Fitting a helical minibinder to a thioredoxin surface

How can a small protein hold on to a surface where aromatic rings, polar groups and charges lie side by side? Covering the rings is favorable, but polar groups stripped of water need new partners. That was the problem posed by a thioredoxin from Oceanispirochaeta. Every structure and outcome here was computed, and none was measured in an experiment.

The target sequence was: MTDLKDMQEIQDLMSSDGFHLFYLSRPACGVCTAVKEKVLVLLEDFPHIDSYYVNLDLVPEAAGQFSIFTIPAILLYVNGSEYVREARYLSITDLEHQIRRPYELAFNPS

The 63-residue starting binder was: QPSEMSEELKEMERIFRNIYRQNGGSRRVARLAYRELRKMKKFASEEDRELVRAIESTFSALL

Structure prediction before any mutation:
């Protein structure tokens, strides 16, 4: 995951072409560490997804901008549109299913 | 003694109220908070259900 520390950079990536996954967290969040490891393993199956870490202690305005109510939060943007929104009480299986649908259409069309 | 989830529910409601107010009472903000609460509800114990119901009532009234 690439660390993002600037709201403008986050917004530029949000609006760009391609698959952009944002992982929003705080260092003091123990659950966030365990979930991040599971997301990193999951992303091994999706090499065309670029992933970003957003530290909400460093970029607090992102919480308001993205309406983040619990952490960790995971947003997938596809060609400028929000496709996936999951947060603290996520299922890794549900997350994978939500990512796979648009990913397979984009990179493995039947 | 408060459960871990009851503290998370109270904190989530506090965060919602701040973001909702900052956005002039946005219906989209309320919809996203309601969706998040529904996910939390799946993991709520019986002891947390009254708090979940109270917060759910607050959020749904804003939709």
């Amino acid at each position: 995951m690439t660390d993002l520390k600037d709201m403008q950079e986050i917004q530029d990536l949000m609006s760009s072409d391609g698959f952009h996954l944002f992982y929003l967290s705080r260092p003091a969040c123990g659950v966030c560490t365990a979930v991040k490891e599971k997301v990193l393993v999951l992303l091994e199956d999706f090499p065309h997804i670029d992933s970003y870490y957003v530290n909400l202690d460093l970029v607090p305005e992102a919480a308001g901008q993205f309406s983040i109510f619990t952490i960790p939060a995971i947003l997938l943007y596809v060609n400028g549109s929000e496709y996936v929104r999951e947060a603290r009480y996520l299922s890794i299986t549900d997350l994978e299913h939500q990512i796979r649908r648009p990913y397979e259409l984009a990179f493995n069309p039947s | 003694q408060p459960s871990e989830m009851s503290e998370e529910l109270k904190e989530m409601e506090r965060i919602f109220r701040n973001i909702y107010r900052q956005n002039g009472g946005s219906r989209r903000v309320a919809r996203l908070a309601y969706r998040e609460l529904r996910k939390m509800k799946k993991f709520a114990s019986e002891e947390d259900r009254e708090l979940v119901r109270a917060i759910e009532s607050t959020f749904s009234a804003l939709l």

Two binder helices faced the target's loop residues Phe69, Thr70, Arg88 and Tyr89, and its strand residues Arg85 and Glu86. Each round modified the best design so far, called the parent.

The first round combined L32M and E36T in the binder's second helix. Leu32 had rested against the target's Phe69 and Arg85, while Glu36 hydrogen-bonded to Thr70. Predicted binding was greatly reduced, and no reliable pose emerged. Threonine may have been too short to reach Thr70, but the two replacements could not be judged separately.

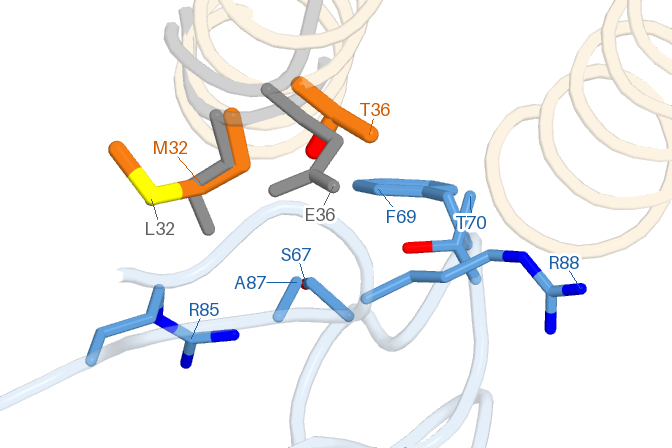
L32M and E36T near Phe69, Thr70 and Arg85, with old side chains in gray, new ones in orange and target residues in blue. Throughout, dashed lines are the polar contacts of just the one model drawn; the text goes by what most predictions agree on, which may be fewer bonds.

Round two tried F43H, further along that helix, where the phenyl ring lay against the target's Tyr89. This variant was expected to be a much weaker binder. Histidine still touched Tyr89, but the binder's Met5 no longer did, suggesting that the smaller, more polar ring supported this hydrophobic cluster poorly.

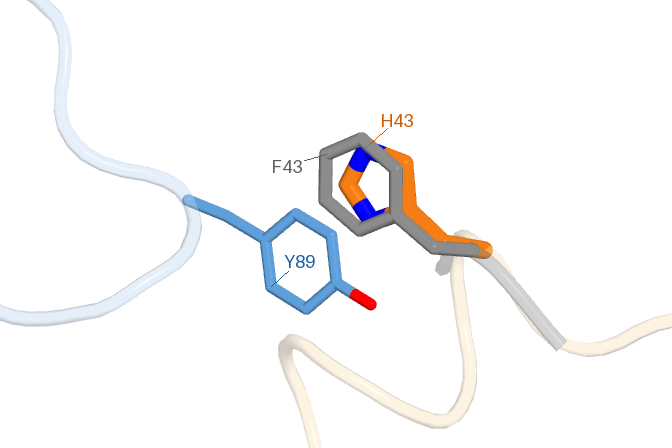
F43H beside Tyr89, with the old binder laid onto the new pose.

Next, E36D shortened the binder's hydrogen-bonding partner for Thr70 by one carbon. Predicted binding was reduced. Aspartate only grazed the target's Phe69, Thr70 and Ala87, and the hydrogen bond was gone. With the charge preserved, reach was the likely issue.

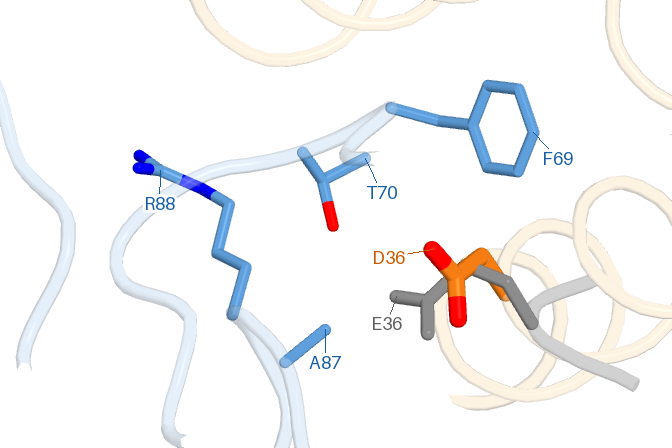
E36D near Phe69, Thr70 and Ala87.

Round four moved to the first helix with E8R and F16V. Glu8 had formed a salt bridge with the target's Arg88 and a hydrogen bond with Tyr89, and Phe16 had leaned on Phe69. Predicted binding fell sharply. The pose shifted, with Arg8 contacting the target's Thr70, Pro72 and Arg88, while Val16 stayed on Phe69. Reversing the charge beside Arg88 and shrinking the cover over Phe69 could both have contributed.

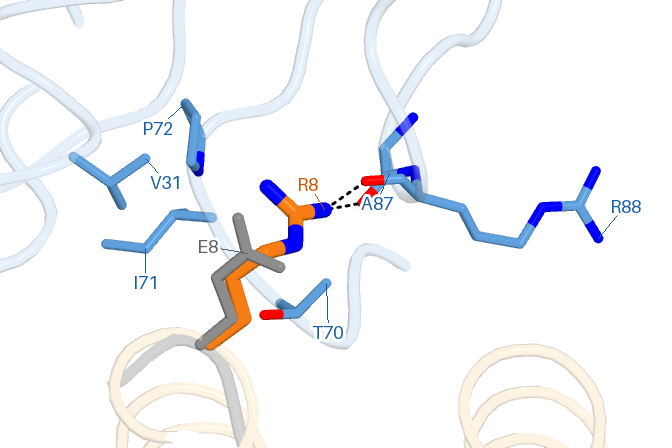
E8R among Thr70, Pro72 and Arg88, with the old binder laid onto the new pose.

In the same helix, round five paired M12W with I19E. Met12 had touched the target's Phe69 and Thr70, and Ile19 its Gly64 and Phe69. The result was expected to bind far more weakly, and its placement was uncertain. Tryptophan might have crowded the loop, or glutamate might have put a charge in nonpolar surroundings.

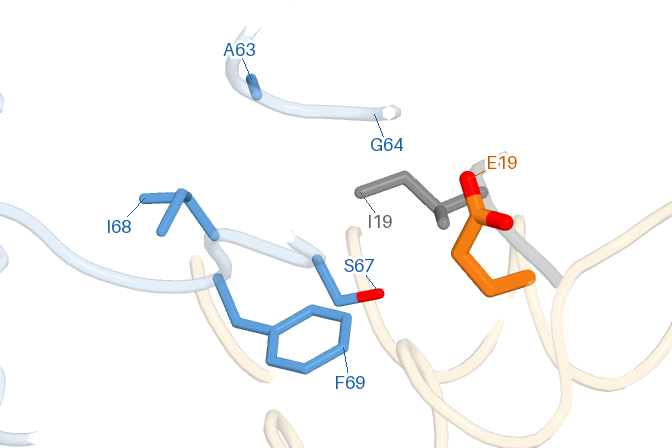
I19E near Gly64 and Phe69, with the variant laid onto the earlier pose.

Round six used E36A to remove the binder carboxylate that bonded to Thr70. Predicted binding dropped steeply, leaving no trustworthy pose. Together with the aspartate result, this suggested that both the length and the polar tip of Glu36 mattered.

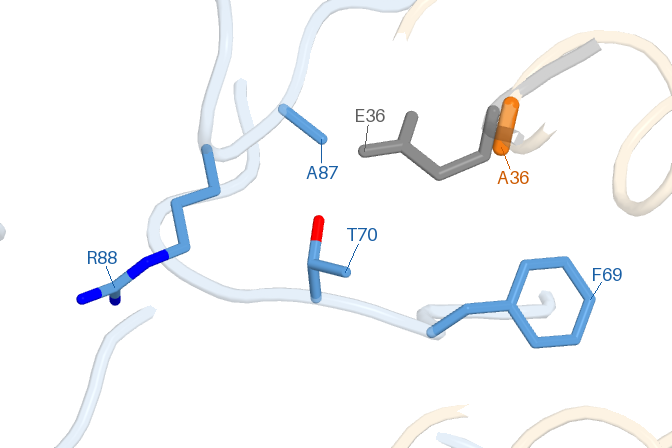
E36A near Phe69 and Thr70, with the variant laid onto the earlier pose.

Then came I19M, exchanging the branched side chain on the target's Gly64 and Phe69 for a flexible one. A weaker binder was expected. Methionine kept Phe69 but traded Gly64 for Ser67, so hydrophobicity alone apparently could not substitute for isoleucine's shape.

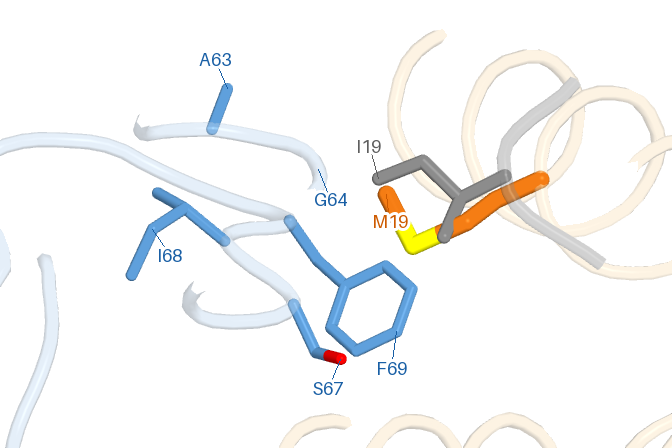
I19M beside Gly64, Ser67 and Phe69.

Round eight made M40S in the second helix, where methionine nestled against the target's Tyr89. Predicted binding was much reduced, and the complex could not be modelled with confidence. Small, polar serine probably left the tyrosine ring poorly covered.

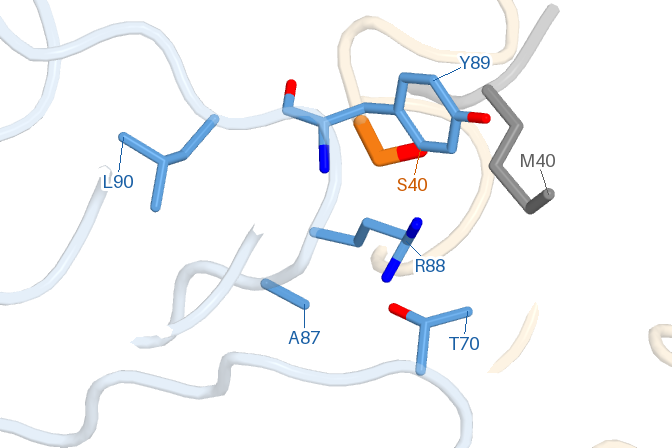
M40S near Tyr89, with the variant laid onto the earlier pose.

Round nine joined I19T, at the contact with Gly64 and Phe69, to K39R. The binder's Lys39 had made a salt bridge with Glu86 and a hydrogen bond to the Arg85 backbone. The pair was expected to be a weaker binder. Arg39 kept the salt bridge and reached the target's Tyr89, but Thr19 touched only Gly64, and the binder's Val29 and Leu32 also left Phe69. Looser packing around that ring was a plausible cause, though neither replacement was isolated.

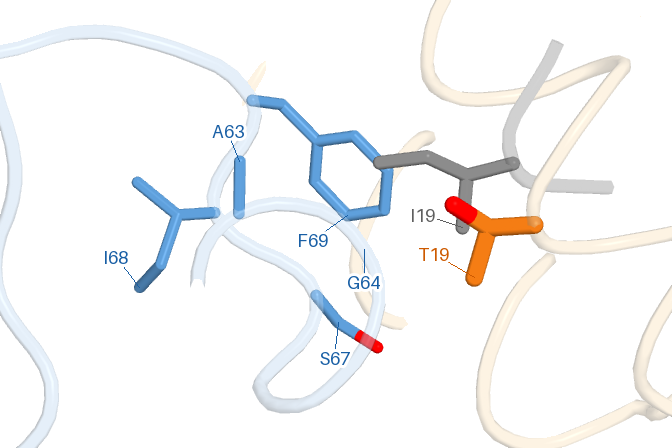
I19T beside Gly64 and Phe69.

In round ten, E8F replaced the binder's partner for Arg88 and Tyr89, and R35H replaced an arginine that hydrogen-bonded to the target's Arg85 backbone. Predicted binding suffered badly, with no dependable pose. Phenylalanine could supply neither of Glu8's polar interactions, and histidine may have lacked arginine's reach.

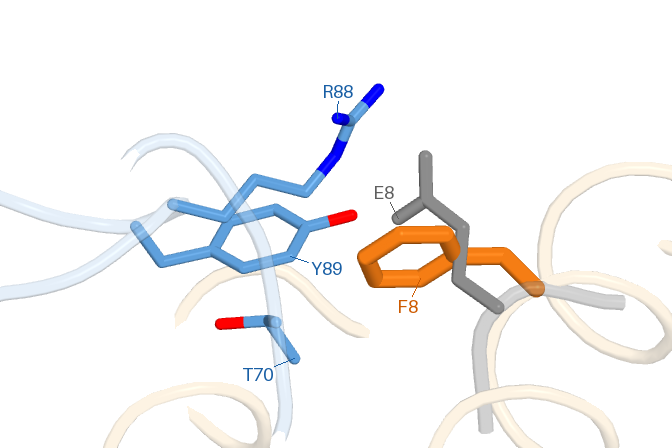
E8F near Arg88 and Tyr89, with the variant laid onto the earlier pose.

Round eleven tested I19Y, placing a ring where isoleucine met Gly64 and Phe69. Predicted binding was reduced. Tyrosine spread across the target's Ala63, Gly64, Ser67 and Phe69 and hydrogen-bonded to the backbones of Ala63 and Ile68. However, the binder's Met12 lost Thr70 and its Val29 lost Phe69, so the bulk may have gained local contacts at its neighbors' expense.

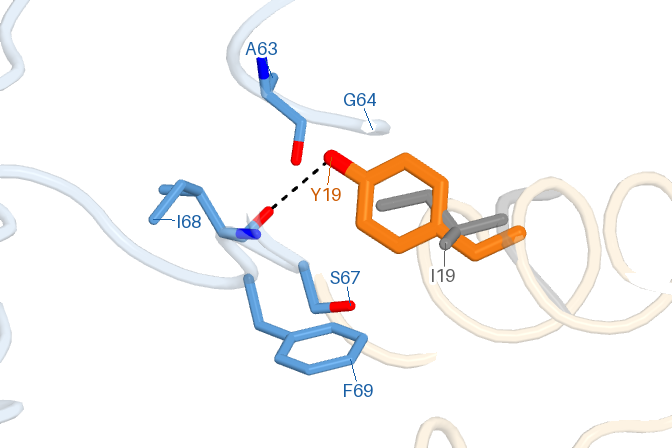
I19Y among Ala63, Gly64, Ser67, Ile68 and Phe69.

Round twelve made E4Q near the start of the first helix, where glutamate formed a salt bridge with the target's Arg88. This design was expected to be a stronger binder, and it became the parent. Gln4 merely brushed Arg88, so the contacts did not explain the gain. Perhaps the bridge was dispensable because the binder's Glu8 already paired with that arginine.

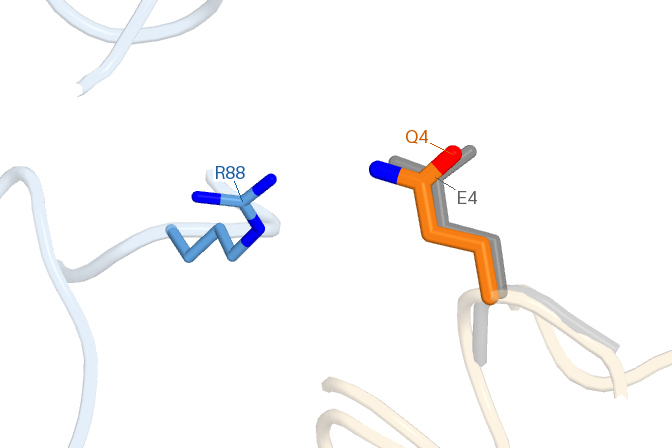
E4Q beside Arg88.

Round thirteen combined E36D with F43R. In this parent, Glu36 bonded to the target's Thr70 and also touched Phe69 and Ala87, while Phe43 lay on Tyr89. Predicted binding was greatly reduced. This time aspartate did hydrogen-bond to Thr70, but it lost Phe69 and Ala87, again suggesting that length mattered. Arg43 still touched Tyr89, though a charged chain was probably a poor substitute for the ring.

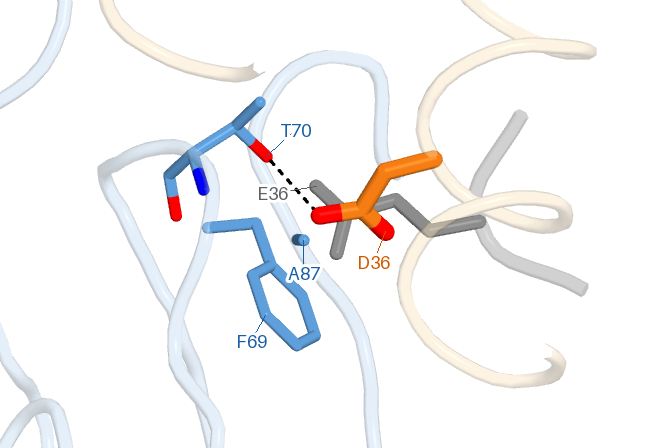
E36D near Phe69, Thr70 and Ala87.

Round fourteen introduced E8Y and K39Y, replacing the binder's salt-bridge partners for Arg88 and Glu86, respectively. A far weaker binder was expected, and no convincing pose was found. Neutral tyrosines could not reproduce either charge pair, although the share of each remained unknown.

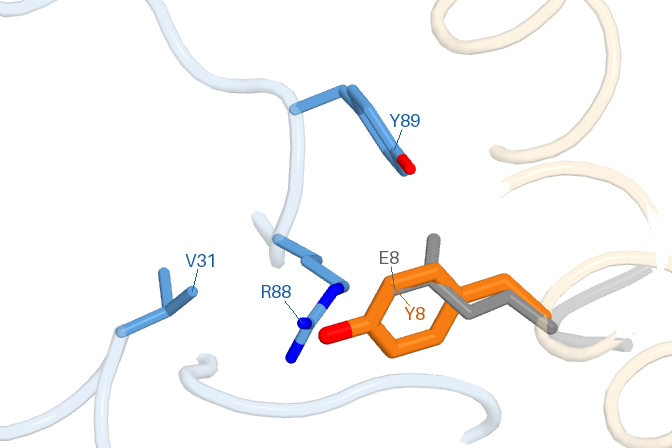
E8Y near Arg88 and Tyr89, with the variant laid onto the earlier pose.

Round fifteen brought I19F, at the contact with Gly64 and Phe69, together with F43Y, opposite Tyr89. Predicted binding declined markedly. Phe19 added the target's Ala63 and Ser67, and Tyr43 stayed on Tyr89, but the binder's Met12 lost Thr70, as it had with Tyr19. Bulk at position 19 may again have disturbed the fit, and the new hydroxyl at 43 may also have carried a cost.

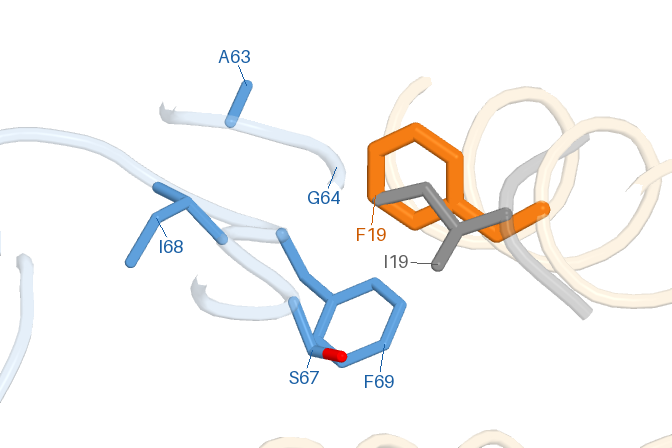
I19F among Ala63, Gly64, Ser67 and Phe69.

Round sixteen paired M12F and I15N in the first helix. Met12 had lain against the target's Phe69 and Thr70, and Ile15 against Phe69. Predicted binding was improved, and both replacements were kept. Phe12 retained methionine's partners, Asn15 stayed on Phe69 while adding a hydrogen bond to its backbone, and the binder's Ile19 gained Ser67. Firmer aromatic packing and a satisfied backbone group could each have helped, but neither was tested alone.

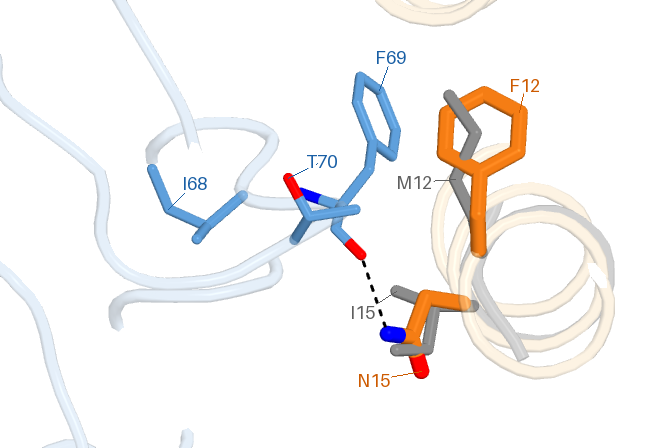
M12F and I15N against Ile68, Phe69 and Thr70.

The best design overall carried E4Q, M12F and I15N. It was expected to be a much stronger binder than the starting design, and its interface was modelled with confidence.

Its sequence was: QPSQMSEELKEFERNFRNIYRQNGGSRRVARLAYRELRKMKKFASEEDRELVRAIESTFSALL

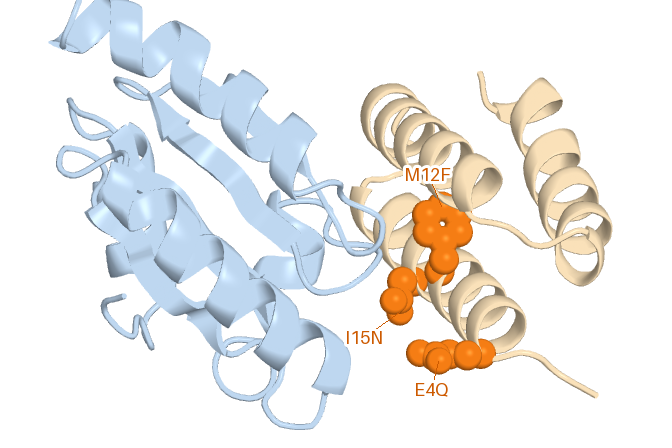
The final complex, with the target in pale blue, the binder in pale orange and the changed side chains as orange spheres.

What did this target want from a binder? The predictions favored a largely nonpolar enclosure for its Phe69, built from the binder's Phe12, Phe16, Ile19, Val29, Leu32 and Ala33, with Asn15 bonding to the loop backbone. Position 19 did best with a branched, medium-sized hydrophobe. The target's Tyr89 was best served by the nonpolar Met5, Met40 and Phe43.

Among the binder's polar residues, the predictions favored the full length of Glu36 at Thr70 and a neutral glutamine at position 4. They also supported keeping Glu8 opposite Arg88 and Lys39 opposite Glu86, although those two were only changed alongside other residues. They argued against shortening Glu36, placing rings at position 19, or making positions 40 and 43 more polar. Extra contacts from one side chain were no guarantee of better predicted binding, particularly when its neighbors lost theirs.